# Fitting a minibinder to a Microvirga RES domain

The target is a RES domain-containing protein from Microvirga. The surface covered by this 63-residue minibinder is a patch of short strands and flanking loops, mixing exposed backbone, hydrophobic side chains and positive charges.

Target: MRQNTATSSKRRPPARIWKLYSVSVPGFGREIIHALSKQAALREAKNCEAFGSMSFAQFRQIVTAYMLKEPLADDGYGYIRSQYGVEVRVHRGCWVKDPNSSHYGKVGNVLYAGRSANHVRVALLGHDTPLNFHPLDIGMDIPAYIPDAA

Starting binder: MSEVEEEELTPEEIEELIRSLEEKGLEVTAGASLSGEYVRVLLSIYDPKTNSLSMKLVRYRRR

Co-folded model of the target and the binder:
Amino acid sequence: MRQNTATSSKRRPPARIWKLYSVSVPGFGREIIHALSKQAALREAKNCEAFGSMSFAQFRQIVTAYMLKEPLADDGYGYIRSQYGVEVRVHRGCWVKDPNSSHYGKVGNVLYAGRSANHVRVALLGHDTPLNFHPLDIGMDIPAYIPDAA
Amino acid sequence: MSEVEEEELTPEEIEELIRSLEEKGLEVTAGASLSGEYVRVLLSIYDPKTNSLSMKLVRYRRR
């Protein structure tokens, strides 16, 4: 255990800074992954049927990855916006509004779209790994409520 | 479950924080949610110069 308990009220842990990575394997195309590090992006890219059984060391030998310094024009949510009417947009705050979810009421930020055309990729606050949510299970306007007795 | 320390600020301090971030060229959006006796405010902080996104959660005590 480190010494941070005595000073935690004035000091903050390092901020989680999400960056955009291009990850590709010859013959398998390019994947754009929002992640906290290149290594996190590689672990996510490896997590699929094609690469899941190989070791991470083996995967690193065949993969090319680099950070994108410019945003993409397309966040990948055009279909979700038109089909479900949810105004999902990358870099916007959101909350989990499905009361049956173990993440109900948690807040986070919309990341660039992942592998599923029907899901929104979200970085939940305090979580290192993005999660996928159905567009109807997230709210894009985080409501503020001031009780009448305020 | 990750542990996130929530800084308690006044609404005026939160507004000052947002303004200071915007003065540094950051794009800030804010959303609030009710959490018991507190209003939790999520600041979504995007830096267009580095294509980087971060979040900061603060709270103030609701009346």

Every structure and every change in binding described here comes from a computational model, not from measurement. Each round mutates the current lead, the best binder so far, and only improvements carry forward.

## The binder's strands and N-terminal loop

Q: Binder N51, in strand 3, hydrogen-bonds to the backbone of target L68 and E70 and rests against K69, E70 and P71. What does N51→Y do?

A: Predicted binding is sharply reduced. The model cannot place the binder reliably, perhaps because a bulky ring cannot reproduce the small amide's hydrogen bonds.

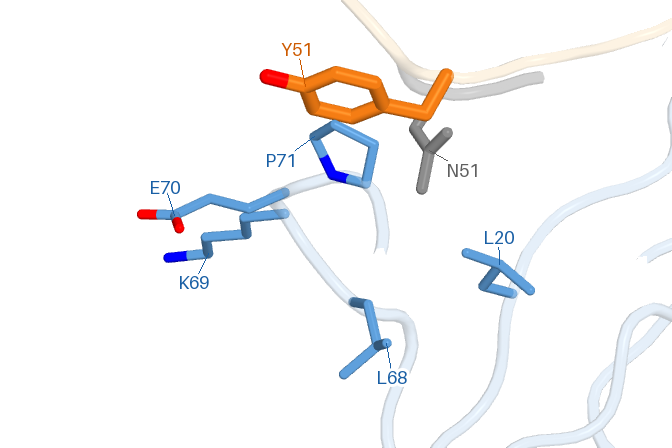
N51→Y near target L20 and L68 to P71, with the old side chain gray, the new one orange and target residues blue. Dashes in these pictures mark polar contacts in a single prediction; the text goes by what most predictions agree on, which may be fewer bonds.

Q: L34, in binder strand 1, has no stable target contact. Does L34→I matter?

A: Predicted affinity is about the same. The binder shifts, and I34 pairs backbones with target A144 and touches Y145, for no net benefit.

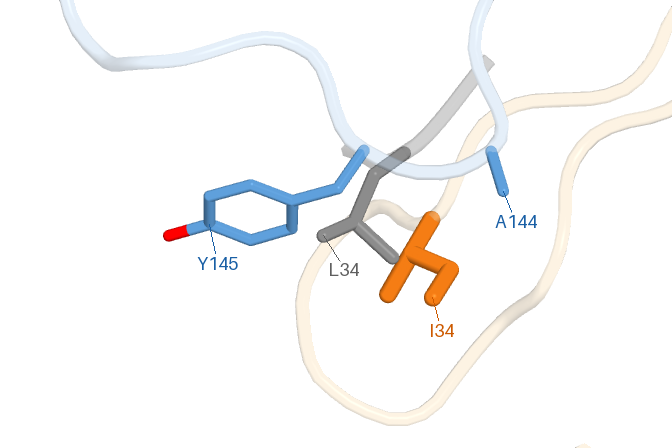
L34→I beside target A144 and Y145.

Q: Y46, in binder strand 2, lies against target H91. What follows from Y46→G?

A: The variant is predicted to bind far worse, and its placement becomes uncertain. Glycine removes the ring that covers H91 and may also loosen the strand.

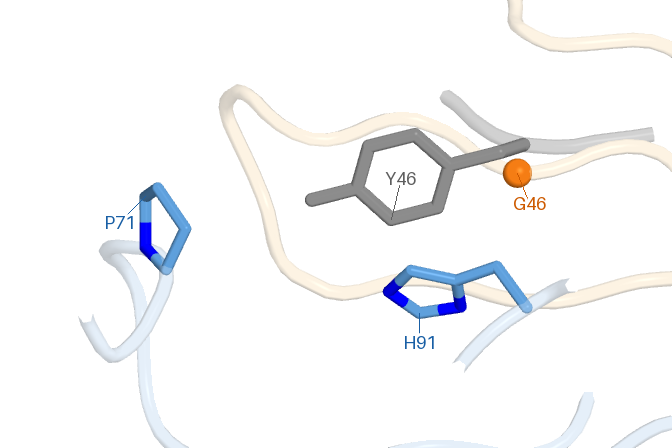
Y46→G with target P71 and H91.

Q: Binder S2, in the N-terminal loop, grazes target R16 and G126. How does S2→T fare?

A: Predicted binding is essentially unchanged. Threonine makes the same glancing contacts.

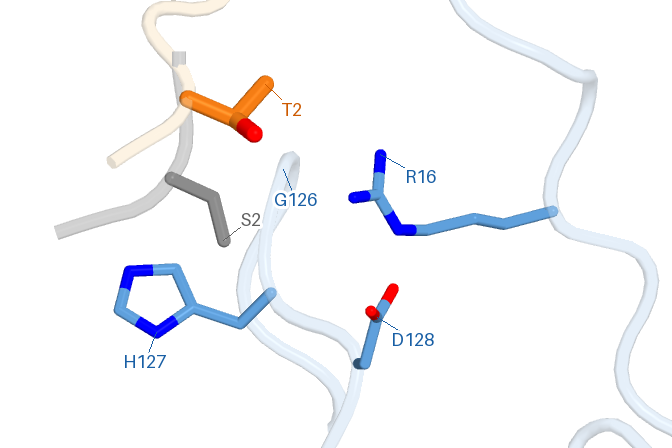
S2→T near target R16, G126, H127 and D128.

## Around target H91 and out to the rim

Q: Binder G31 brushes target I142, and binder A32 sits against target A144. Binder L53 pairs backbones with target W18 and touches H91 and N109. What about G31→N/A32→P/L53→S?

A: Predicted binding is improved, and this becomes the current lead. N31 settles against target I142, P32 only skims the target, and S53 keeps the backbone pairing while hydrogen-bonding to H91.

Elsewhere, binder L34 pairs with target A144, and binder N51 trades its bond to target L68 for bonds to H91 and Y112. This polar network may explain the gain, though no single mutation can take the credit.

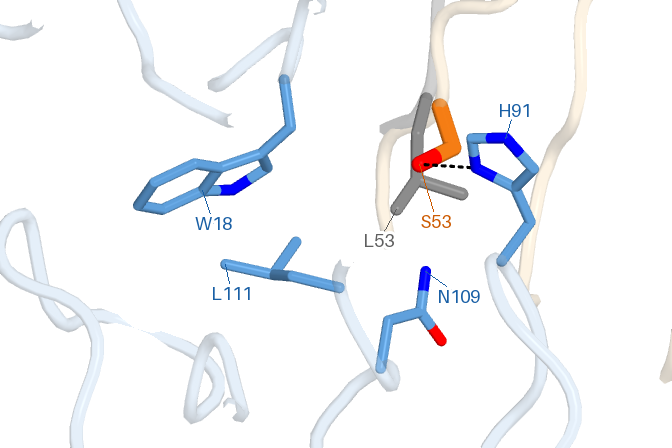
L53→S among target W18, H91, N109 and L111.

Q: Binder N51 now bonds to target H91, Y112 and the E70 backbone. What does N51→F do?

A: Predicted affinity falls. The ring lies along target L68 to P71, but that packing apparently cannot replace the hydrogen bonds.

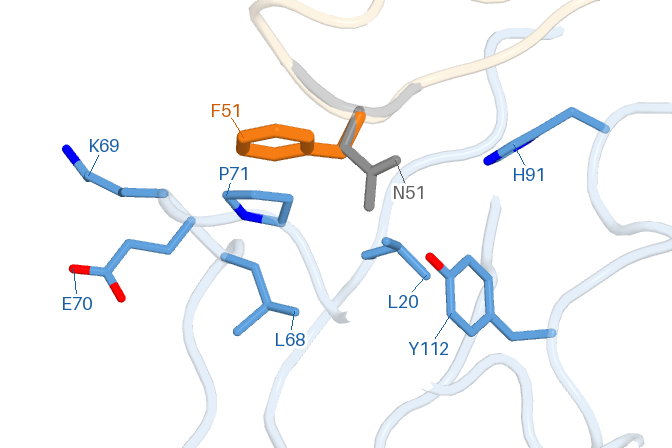
N51→F with target L20, L68 to P71, H91 and Y112.

Q: Binder L42 touches target V107 and L125, binder S52 touches target K19, and binder S54 meets target I17 and has a backbone hydrogen bond with N109. How does L42→I/S52→K/S54→A compare?

A: It is predicted to bind much worse. I42 loses L125, A54 makes only faint contact, and K52 lies against target I17, M67 and the like-charged K19. The hydrogen bonds to target H91 and Y112 vanish, which may outweigh new ones made by binder S2 and N51.

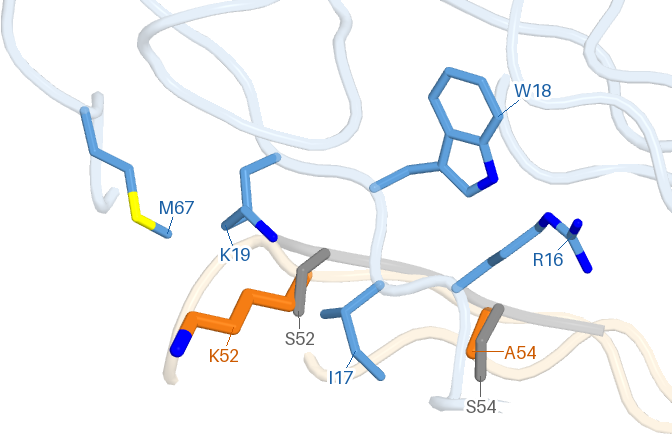
S52→K/S54→A beside target R16 to K19 and M67.

Q: Binder M1 has no lasting target contact in the current lead. What comes of M1→L?

A: Predicted affinity holds roughly level. Leucine reaches target H127, apparently adding little.

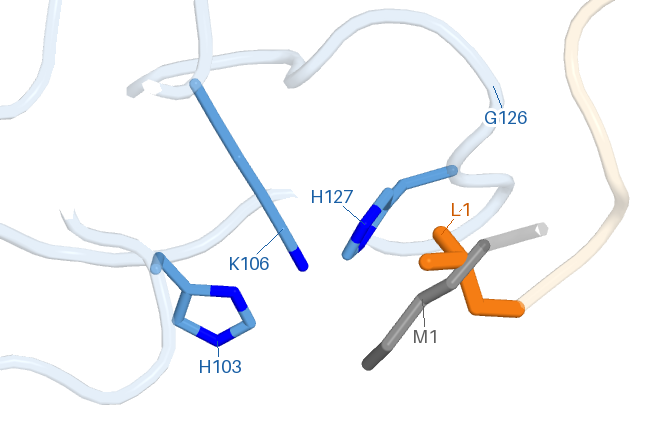
M1→L near target H103, K106, G126 and H127.

Q: Binder E3 grazes target R16, binder Y46 covers target H91, and binder S54 contacts target I17 and N109. What does E3→M/Y46→R/S54→D bring?

A: By the model, binding becomes far less likely, and no dependable arrangement emerges. Losing Y46 is a plausible cause, given the glycine result, but the other mutations may contribute.

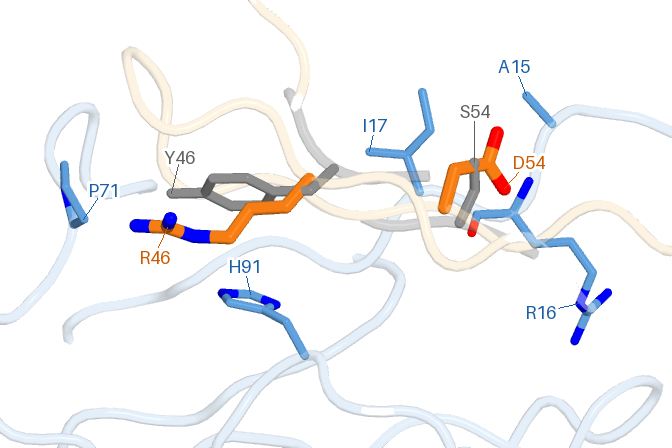
Y46→R/S54→D with target A15 to I17, P71 and H91.

Q: Binder S53 pairs with the backbone of target W18 and hydrogen-bonds to H91. What happens with S53→M?

A: Predicted binding is reduced. Methionine keeps the pairing and contacts target W18, H91 and N109, but serine's bond disappears, as do binder N51's bonds to H91 and Y112. The original leucine also lacks this network, suggesting that a small polar residue lets it form.

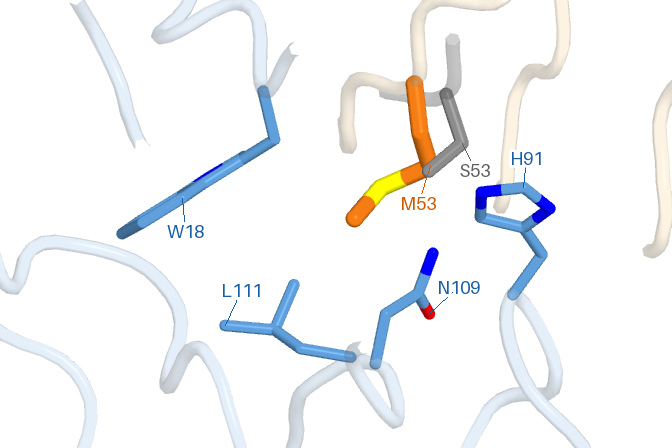
S53→M among target W18, H91, N109 and L111.

## The target's arginines and the binder's tip

Q: Binder E7 forms a salt bridge with target R12. What is the effect of E7→Q?

A: Predicted binding hardly moves. The bridge is gone, so this loop contact seems dispensable.

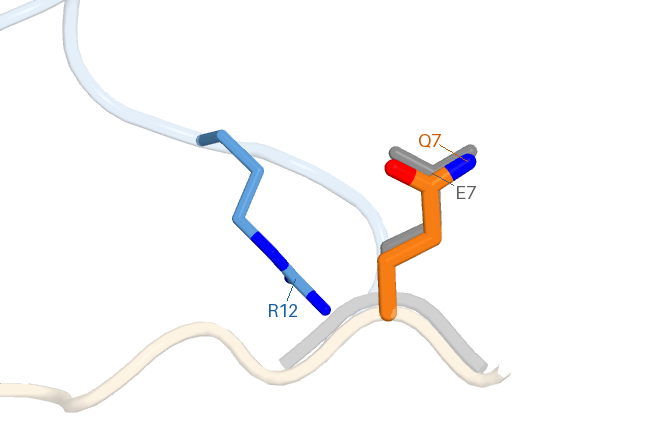
E7→Q beside target R12.

Q: T29, in binder strand 1, just reaches target R92. How does T29→I fare?

A: The variant is predicted to bind worse. Isoleucine leans on R92, while binder N51 loses its bond to target Y112. A hydrocarbon side chain may be a poor partner for this charged patch.

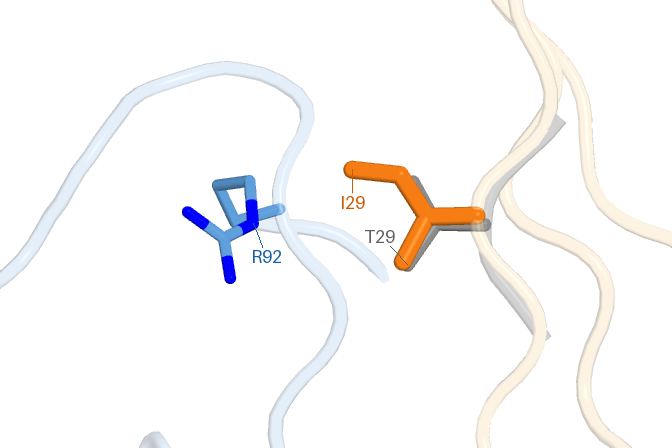
T29→I beside target R92.

Q: Binder M1 still lacks a steady partner. Does M1→F change anything?

A: Predicted affinity stays about where it is. Phenylalanine finds no stable contact either.

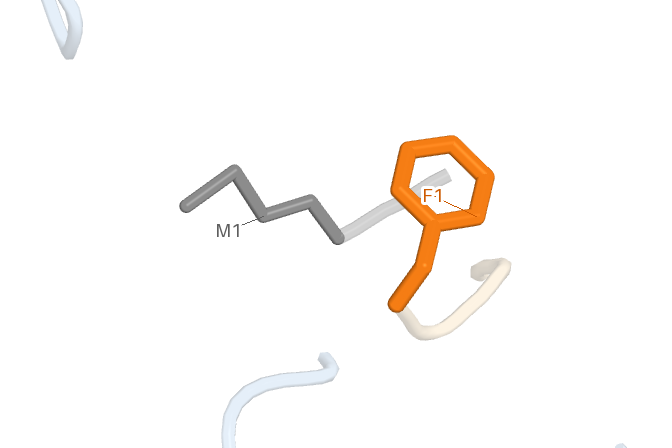
M1→F, with the old binder overlaid on the new pose and no target residue near enough to draw.

Q: Back at binder T29 and its light contact with target R92, what does T29→E do?

A: Predicted affinity rises, and E29 joins the current lead. It forms a salt bridge with target R89, lies against R92 and hydrogen-bonds to the G93 backbone. Binder E27 also gains a bridge to R92. Unlike isoleucine, glutamate complements the positive charge here, which probably explains the difference.

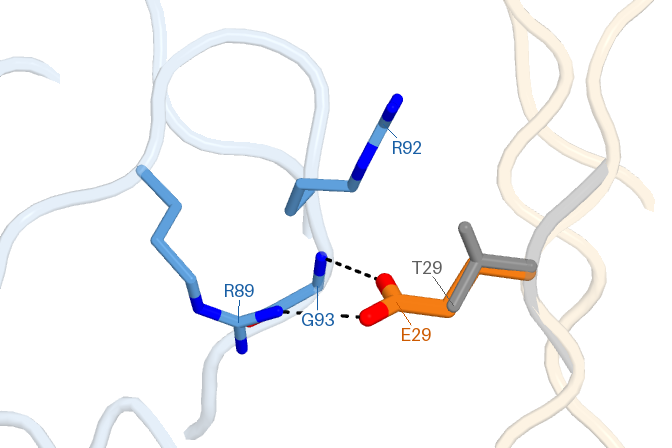
T29→E with target R89, R92 and G93.

## The central strands and flanking target loops

Q: Binder P32 skims target P143 and A144, binder S44 and S54 both hydrogen-bond with target N109, and S54 also touches target I17. What about P32→H/S44→E/S54→R?

A: Predicted binding drops steeply, leaving no trustworthy pose. Long charged residues may not fit where the serines sit, though the effects cannot be separated.

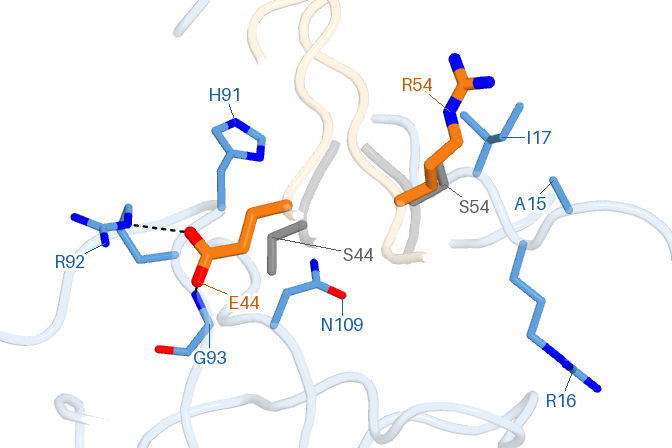
S44→E/S54→R near target A15 to I17, H91 to G93 and N109.

Q: Binder L34 pairs with target A144, binder L42 covers target V107 and L125, and binder S54 meets target I17 and N109. How does L34→T/L42→R/S54→T compare?

A: The model rates it far less likely to bind and cannot settle on a complex. Putting arginine's charge against a hydrophobic patch is one possible cause.

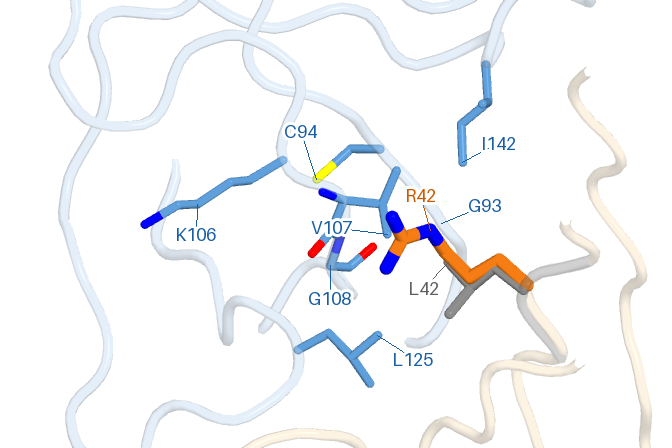
L42→R overlaid on the earlier design's pose, near target residues including V107, G108 and L125.

Q: Binder N51 still links target E70, H91 and Y112. What follows from N51→R?

A: Predicted affinity falls a long way. Arginine bonds to the backbone of target L68 and K69 instead. Like tyrosine and phenylalanine, it is probably too large to reproduce asparagine's geometry.

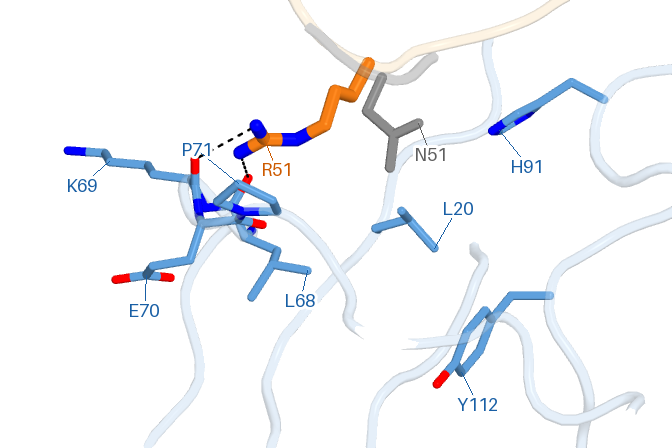
N51→R with target L20, L68 to P71, H91 and Y112.

Q: S33, in binder strand 1, rests against target I146. What does S33→T do?

A: The variant is predicted to bind better and becomes the current lead. Threonine keeps the I146 contact and hydrogen-bonds to the backbone of target P143. Its branched shape suits strands and may help orient the hydroxyl.

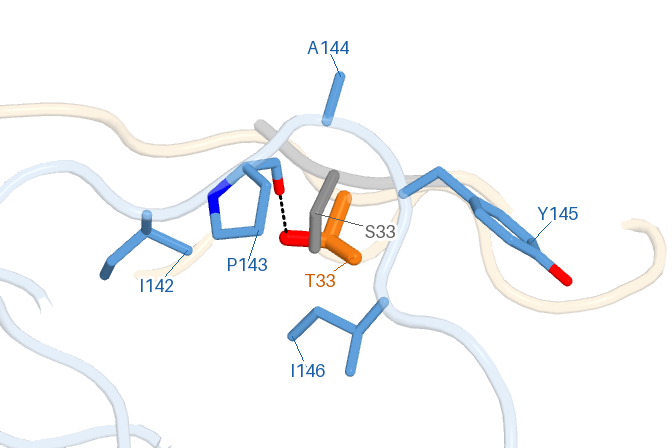
S33→T along target I142 to I146.

Q: Binder M1 now touches target H127, binder N31 lies against target I142, and binder T50 grazes target M67 to K69. What comes of M1→G/N31→L/T50→E?

A: Predicted binding is greatly reduced. E50 gains a salt bridge with K69, L31 contacts target G93 and I142, and G1 loses H127. Binder E29 and T33 lose their bonds to the target backbone, and binder L42 leaves target L125. Those losses may outweigh the new contacts.

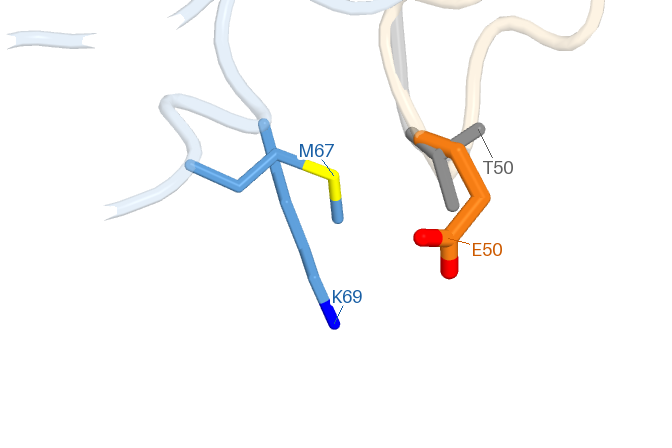
T50→E beside target M67 and K69.

## What this surface asks of a binder

The best design carries G31→N/A32→P/L53→S, T29→E and S33→T. It is predicted to bind far better than the start, with a confidently modelled interface.

Final binder: MSEVEEEELTPEEIEELIRSLEEKGLEVEANPTLSGEYVRVLLSIYDPKTNSSSMKLVRYRRR

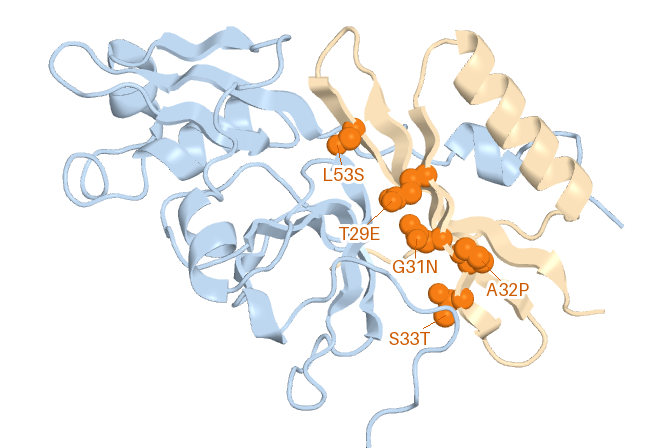
The final complex, with the target pale blue, the binder pale orange and side chains that differ from the start as orange spheres.

Around target H91, the predictions favor compact hydrogen-bonding residues, asparagine at binder position 51 and serine at 53, alongside tyrosine at 46. Binder L42, M55 and L57 supply hydrophobic cover for target L125, although the last two are untested.

In binder strand 1, they favor threonine at 33 and glutamate at 29, both bonding to exposed target backbone. E29 retains its contacts with target R92 and G93 in the final model, though its bridge to R89 does not persist. Binder positions 1, 2 and 7 tolerate the single mutations tried.

The predictions argue against large residues at binder position 51, methionine at 53, isoleucine at 29 and removal of the ring at 46. Mutations at 42, 44 and 54 also look risky, but that evidence comes only from combinations. On this surface, an added contact is generally a poor trade if it costs the hydrogen bonds around target H91.